# Side-chain edits at the interface of a minibinder and Imm1

The target is the immunity protein Imm1 from Actinopolyspora, possibly a single domain of it, and the binder is a 68-residue miniprotein. All structures and binding outcomes here are computed, and none has been tested by experiment.

Target sequence: MILNASIANKEFQSAEQAEALIEQLLYTDHSSWESRLYVTETFIGPDEVDEDWLPPPPPHEVTLAVDPEAGYGAIRWIGITVEDTGPYVTHNSEAEPEVELLTDGGTPHYFPRSAALPLSDIRNALLEFASNGKRPECVQWQSFDKF

Starting design: PLFYYKGKNLSYYEEDGRIYIYVNGREWDVVAAEVVKSIEVIDETKDTFVLKINFKFGTRSYKFKKKQ

The predicted pose of the binder on its target:
């Protein structure tokens, strides 16, 4: 499994060993742009694209925003297969931290404050996602109707 | 309404909440019908076509070469 990330609209990285990329994501400033993540079985690159065959897109659209100074982040899951469509966002059953976390820096749109989780929970969720490409079970989720 | 299209270079059909998409006679992808608003096919040139999937969360377009 390969973790692929568009990091706060700054750069794109892919990693087979996800830990370092996840730490980079957690320390990146998301105050202007969200990160987009997806998992693939093979690396995505121009040399891997057949002229006669375009591979299908990843079966999910994952949005991450992190405030490293406040120590919170949030994740949005949108699946395009019947396994798990969503949309869902992370759910904090303990608190509603006062942080601004973007789902879309261009509009803009924001996560609800009840989606903000401590960075340790976000790290664990991203590690699980990187391992299997599925919505992490190690955090709680809530329905979210905004796209 | 059910999604259905049968053409030379693209076909798709809906079954059990899934849309099965075939490109140039080969299964390309399977997507959940509940997140799809519409699907469009655009014959761009004699050699290419565009599959445009209008998801509830946004539109994605894929350009393919036609096979003879």
């Amino acid at each position: 499994m390969i973790l692929n990330a568009s990091i706060a609209n700054k750069e794109f990285q892919s990693a087979e060993q996800a830990e370092a990329l996840i730490e980079q994501l957690l320390y990146t400033d998301h105050s202007s742009w969200e990160s987009r993540l997806y998992v693939t079985e093979t690396f995505i690159g121009p040399d891997e694209v057949d002229e006669d065959w375009l591979p299908p897109p990843p079966p999910h659209e994952v949005t991450l925003a992190v405030d490293p100074e406040a120590g919170y982040g949030a994740i949005r899951w949108i699946g395009i297969t019947v396994e798990d469509t969503g949309p869902y966002v992370t759910h904090n059953s303990e608190a509603e931290p006062e942080v601004e976390l973007l789902t879309d820096g261009g509009t803009p749109h924001y996560f609800p404050r009840s989606a903000a989780l401590p960075l340790s929970d976000i790290r664990n969720a991203l590690l699980e996602f990187a391992s299997n490409g599925k919505r992490p079970e190690c955090v709680q989720w809530q329905s979210f109707d905004k796209f | 309404p059910l999604f259905y299209y049968k053409g030379k270079n693209l076909s798709y059909y809906e079954e059990d909440g899934r849309i099965y998409i075939y490109v140039n006679g080969r299964e390309w992808d399977v997507v959940a019908a509940e997140v799809v608003k519409s699907i469009e096919v655009i014959d761009e040139t004699k050699d290419t076509f565009v599959l445009k999937i209008n998801f509830k969360f946004g539109t994605r377009s894929y350009k393919f070469k036609k096979k003879q």

In the starting model, binder W28 lies against W53, P56 and P57 in a proline-rich target loop, while binder Y62 and F64 meet L54 of the same loop. Binder A32 forms a backbone hydrogen bond with target I80, and binder E34 hydrogen-bonds to target T85. Binder F57 rests on target E61, I78, I80 and F147, and binder R60 forms a salt bridge with that glutamate.

Each mutant is made from, and compared with, the parent sequence, meaning the best design up to that point.

## The binder's interface strands and loops

The first mutant combines F to W at position 57, R to Q at 60, F to Y at 64 and K to H at 65. Modeling suggests that it loses much of its affinity for the target. It cannot be placed reliably, so its contacts are unknown. Tryptophan may crowd the site that binder F57 occupies, and glutamine cannot keep the salt bridge to target E61, but neither effect is isolated.

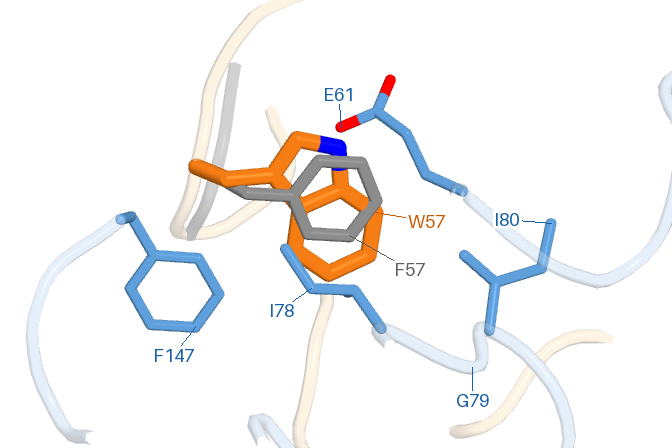
F to W at position 57, laid onto the parent's pose near target E61, I78, I80 and F147, with the old side chain gray, the new one orange and target residues blue. In every panel, a dashed line is a polar contact in that particular model; some don't hold up in repeat predictions, and the text doesn't count them.

Next come R to Y at position 26, E to V at 34 and F to R at 64. The predicted verdict is a large loss, again without a dependable bound structure. Valine lacks the side-chain oxygen needed to hydrogen-bond to target T85, and arginine brings charge to a position that lay against the nonpolar target L54. Either could contribute.

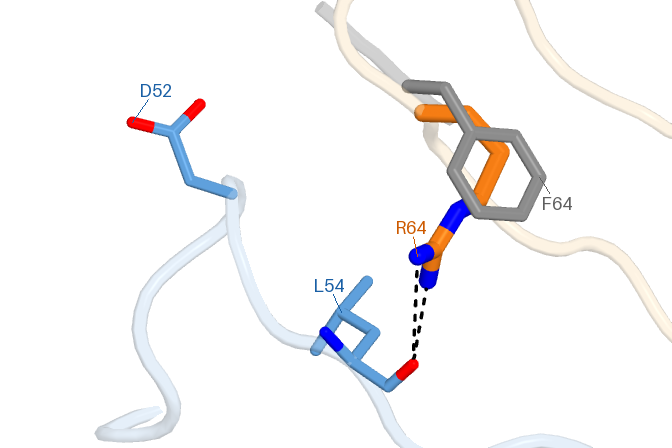
F to R at position 64, with target D52 and L54.

If we introduce D to M at position 29 and V to L at 35, we expect tighter binding. Binder M29, on a strand, contacts target P57 and P58, where the aspartate met P56, and a flexible nonpolar chain plausibly suits proline rings better than a carboxylate does. In a binder loop, L35 reaches target T85, where the valine met I80. The binder also shifts, giving up contacts with target W53 and V82 while its V23 and R26 settle against target L54, and its R26 hydrogen-bonds to the backbone of target D52. Both edits enter the parent sequence, with their separate effects unresolved.

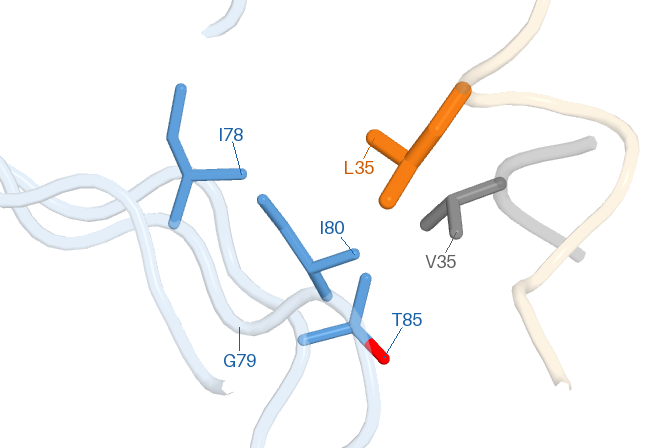
V to L at position 35, with target I78, G79, I80 and T85.

For I to V at position 19, E to K at 34 and T to S at 48, the predicted effect on affinity is beneficial. Binder E34 only grazed target T85 in the parent, whereas K34 hydrogen-bonds to the backbone of target G86, a suitable partner for its amino group. Binder positions 19 and 48 have no lasting target contact before or after. Elsewhere, binder M29 gains contact with target I80 as binder F55 loses it. The lysine offers the most direct explanation, though it is not tested alone, and all three edits are kept.

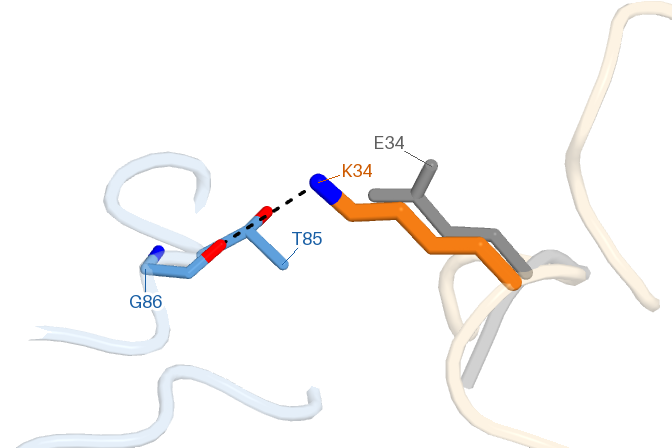
E to K at position 34, with target T85 and G86.

## Contacts with target P58, F147 and E61

With Y to S at position 62, predicted affinity is severely compromised. The tyrosine, on a binder strand, lay against target P58, while the serine only brushes target L54. The binder moves, regaining contacts with target W53 and V82 but losing those of its V23 and W28 side chains with target L54. Aromatic rings stack well on proline, and this single edit suggests that the ring helps hold the binder in position.

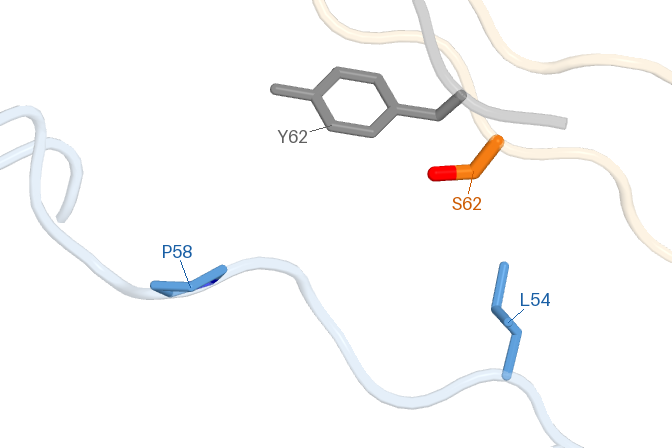
Y to S at position 62, with target L54 and P58.

Upon K to I at position 56, modeling suggests that the binder gains affinity. This binder loop position contacts target F147 both before and after, so the contacts alone do not explain the gain. A branched hydrocarbon may simply suit the phenyl ring better than a flexible, charged lysine. The edit joins the parent sequence.

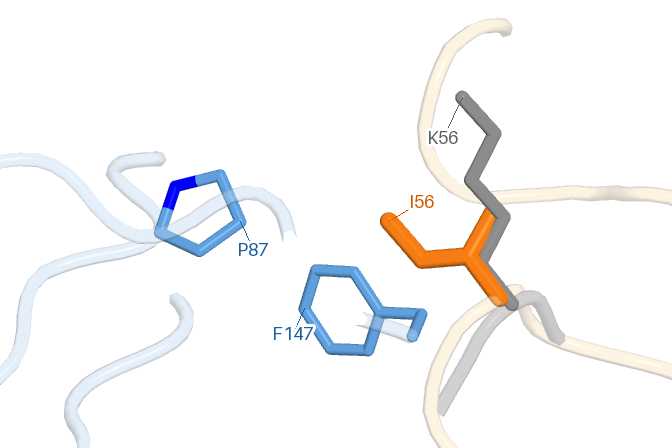
K to I at position 56, with target P87 and F147.

For R to S at position 60, the computed verdict is a loss. From its binder strand, the arginine formed a salt bridge with target E61 while lying against the similarly charged target R36. Serine makes no persistent contact. Binder F57 gains a backbone hydrogen bond to target R36, and binder K34 loses its packing on target T85. The salt bridge appears to be worth more than the nearby repulsion costs.

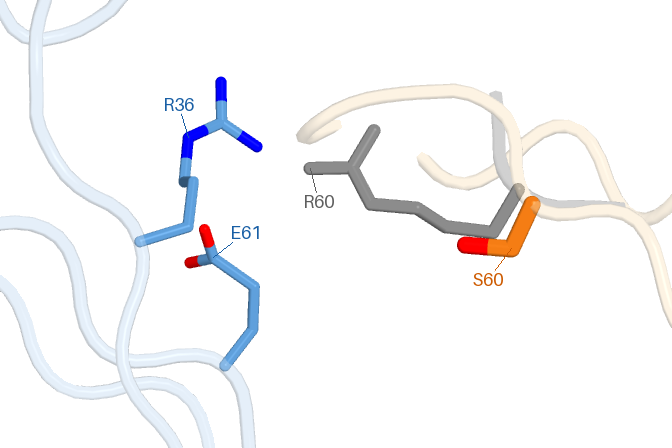
R to S at position 60, with target R36 and E61.

## The surface around target I78, I80 and T85

If we introduce V to R at position 31, L to Q at 35, I to V at 56 and K to Q at 66, we expect much looser binding. No trustworthy complex emerges. In the parent, binder V31 covers target I80 and binder L35 lies on target I78 and T85. Putting polar groups on both nonpolar contacts is a likely cause, although the other edits may add to it.

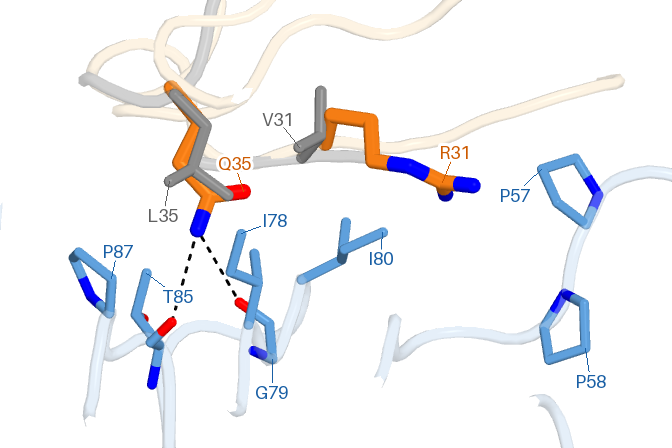
L to Q at position 35 and V to R at 31, with target residues including I78, I80 and T85.

For L to H at position 35, Y to K at 62 and K to H at 65, the predicted effect is strongly detrimental. Binder H35 keeps target T85 but loses I78, and binder K62 meets target P55 in place of P58. Binder H65, at a position previously without stable contacts, hydrogen-bonds to target D50 and the backbone of target V49. These new bonds apparently cannot offset the lost nonpolar packing.

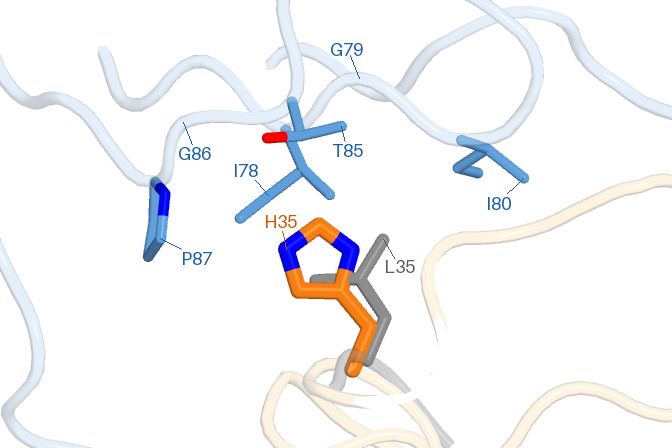
L to H at position 35, with target residues including I78, I80 and T85.

With L to S at position 35 alone, modeled affinity is heavily compromised, and no bound arrangement is well supported. Serine is small and polar, and probably cannot cover target I78 and T85 as leucine does. This mutant shows that one edit here is enough to disrupt the predicted interface.

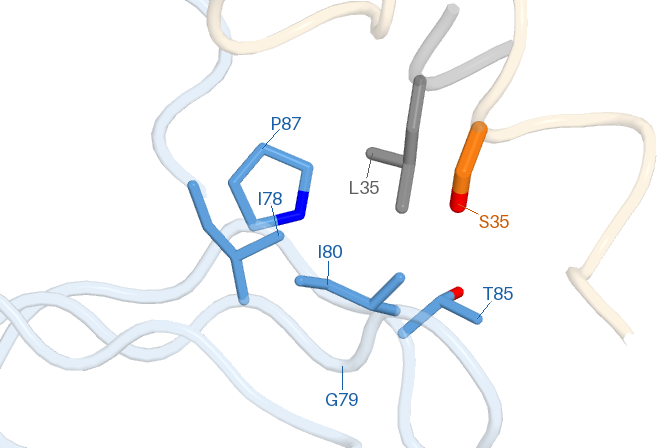
L to S at position 35, with target I78, G79, I80, T85 and P87.

Upon R to G at position 26 and F to L at 57, modeling suggests a steep fall in affinity. The binder's placement is too uncertain to give contacts. Glycine removes the hydrogen bond to the target D52 backbone and may loosen the binder's strand. Leucine may not span target E61, I78, I80 and F147 as the ring does. The two effects cannot be separated.

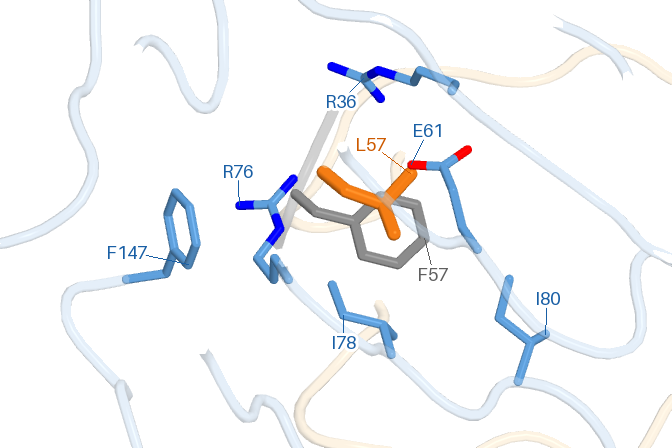
F to L at position 57, with target residues including E61, I78, I80 and F147.

Another mutant carries L to H at position 35, R to L at 60 and K to F at 66. The predicted verdict is a large loss, with no credible docked model. Binder K66 had no regular target contact, but the other edits remove the leucine on target I78 and the salt bridge to target E61. Removing either has already proved costly alone.

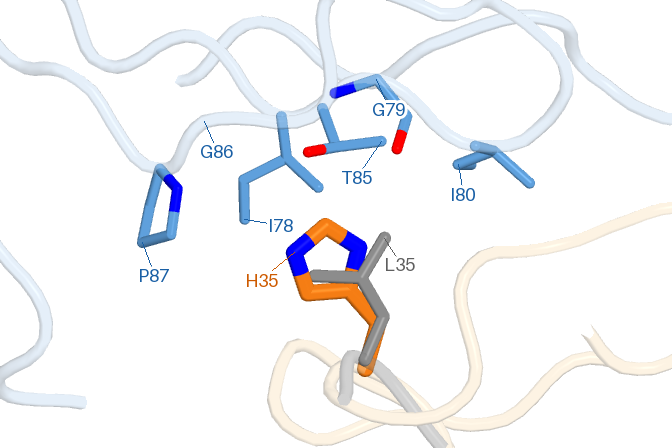
L to H at position 35, with target I78, G79, I80, T85, G86 and P87.

If we introduce R to H at position 26 and L to D at 35, we expect far weaker binding. Binder H26 loses the hydrogen bond to target D52 and only skims target L54. Binder D35 holds no contact, and the neighboring binder K34 lets go of target T85 and G86. A carboxylate is probably a poor match for this largely nonpolar patch, consistent with the other polar replacements at position 35.

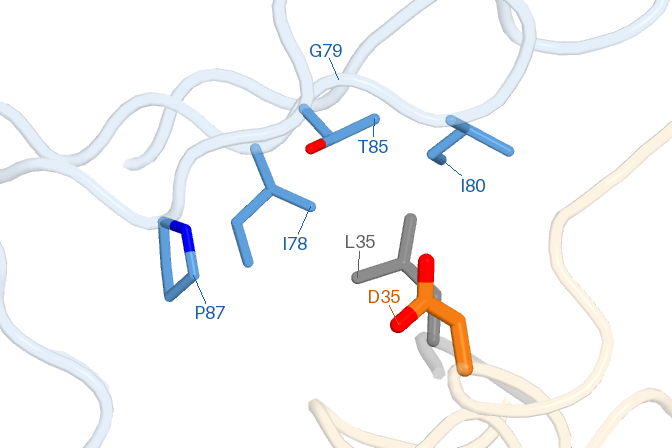
L to D at position 35, with target I78, G79, I80, T85 and P87.

## Contacts along the target's proline-rich loop

For R to F at position 26 and K to N at 65, little or no effect on affinity is expected. Binder F26 gives up the hydrogen bond to the target D52 backbone and lightly touches target L54, while position 65 remains without a stable partner. That bond therefore seems dispensable, which points toward the accompanying edits in the earlier losses involving position 26. The parent sequence is unchanged.

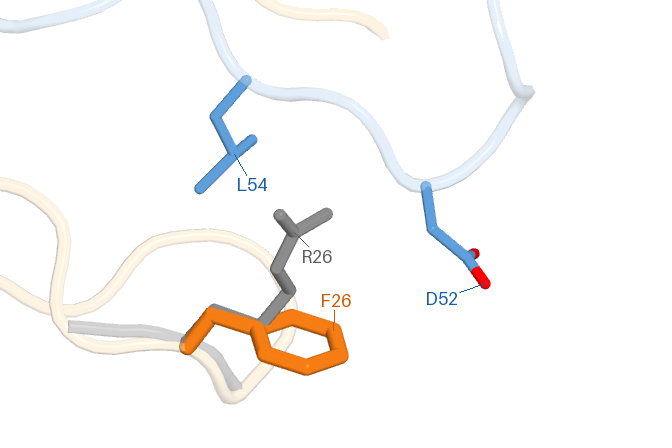
R to F at position 26, with target D52 and L54.

With P to Q at position 1, R to K at 18, Y to F at 62 and K to R at 65, predicted affinity is improved. Binder K18, on a strand, forms a salt bridge with target E83, where the arginine had no lasting contact. Binder F62 still lies on target P58, suggesting that the ring matters there and the hydroxyl does not. Binder positions 1 and 65 make no consistent target contact in either form. The salt bridge is a plausible but unisolated source of the gain, and all four edits are carried forward.

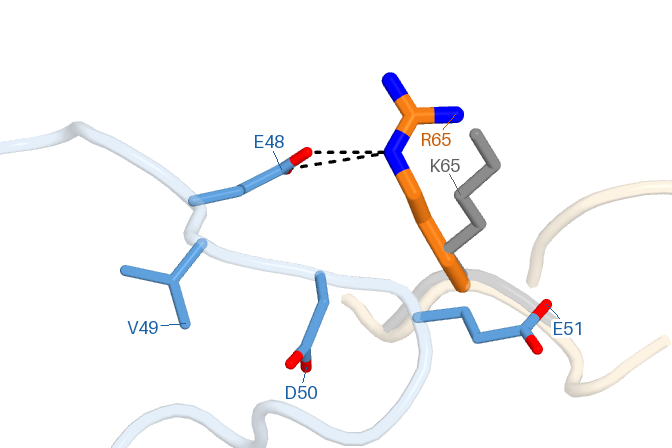
K to R at position 65, with target E48, V49, D50 and E51.

Upon W to F at position 28, V to I at 31 and I to K at 56, modeling suggests a large loss of affinity. Binder W28 lay on target L54 and P57 and hydrogen-bonded to the backbone of target P55. Phenylalanine, which is smaller and lacks the indole NH, keeps only target P57. Binder I31 hardly reaches target I80, and binder M29 loses it. Binder K56 still meets target F147 but reverses a favorable edit, so the loss may have several sources.

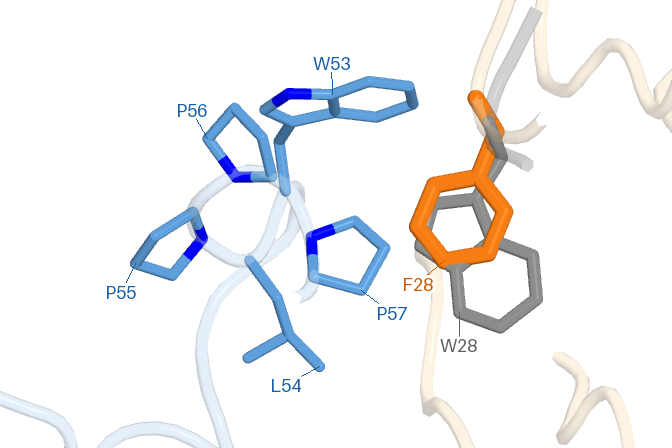
W to F at position 28, with target W53, L54, P55, P56 and P57.

## The binder loops facing target G86 and F147

For K to Q at position 34 and I to K at 56, the computed verdict is a loss. Binder Q34 only grazes target T85 and G86, without the lysine's backbone hydrogen bond. Binder K56 remains on target F147. Since isoleucine at position 56 already outperformed lysine alone, that reversal could explain the result, and the cost of glutamine is uncertain.

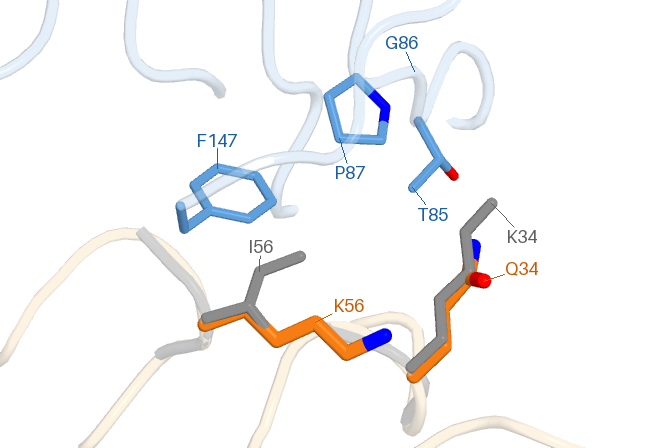
K to Q at position 34 and I to K at 56, with target T85, G86, P87 and F147.

If we introduce V to N at position 30, I to T at 56 and F to Y at 57, we expect much looser binding. Binder position 30 stays at the fringe of target I80 and T81. Binder T56 scarcely reaches target F147, and binder Y57 keeps target E61, I78 and F147 but loses I80. Binder R60 also comes close to the similarly charged target R76, and binder F64 loses target L54. Two added hydroxyls may unsettle this hydrophobic cluster, though neither is tested alone.

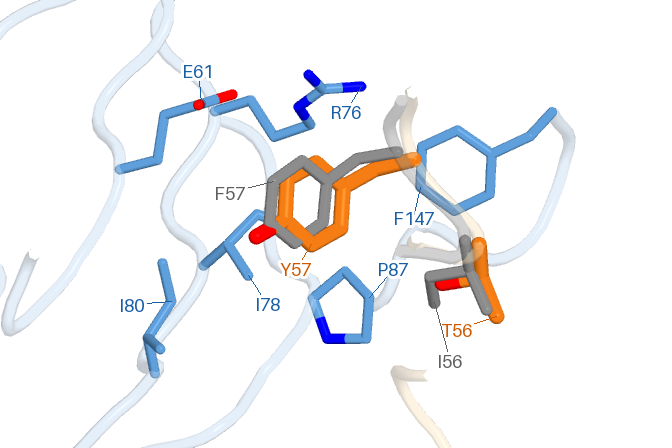
F to Y at position 57 and I to T at 56, with target residues including I78, I80 and F147.

## The complete interface

The best design is the parent sequence that acquired Q1, K18, F62 and R65. It also carries V19, M29, K34, L35, S48 and I56 from earlier mutants. Its interface is modeled with confidence, and its predicted binding is far better than that of the starting design.

Final design: QLFYYKGKNLSYYEEDGKVYIYVNGREWMVVAAKLVKSIEVIDETKDSFVLKINFIFGTRSFKFRKKQ

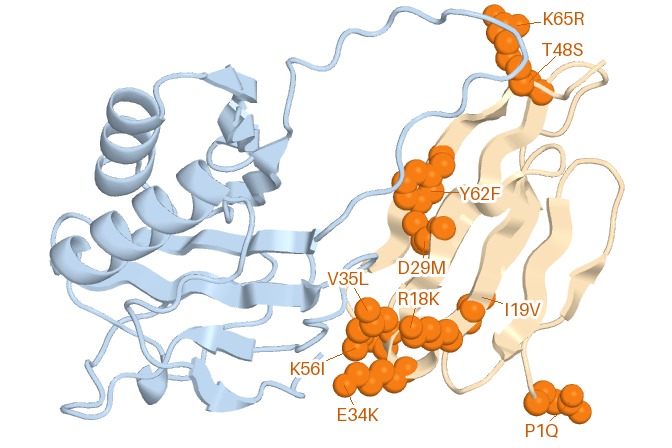
The whole final complex, with the target pale blue, the binder pale orange and side chains that differ from the start as orange spheres.

The predictions favor nonpolar coverage of two target surfaces. On the loop from target L54 to P58, they favor an aromatic ring at binder position 62, supported by binder W28, M29 and F64. Around target I78, I80, T85 and F147, they favor leucine at binder position 35 and isoleucine at 56, together with binder V31 and F57. Single edits support positions 35, 56 and 62, while the evidence for the others comes from combined edits.

Among polar contacts, the predictions favor binder R60 paired with target E61 and, less certainly, binder K34 at the target G86 backbone and binder K18 at target E83. Binder position 26 appears more tolerant. The changes to avoid are polar or charged side chains at binder position 35, removal of the ring at 62, loss of the arginine at 60 and a return to lysine at 56. Even conservative replacements of binder W28 or F57 call for caution, since every mutant containing one is predicted to bind far more weakly.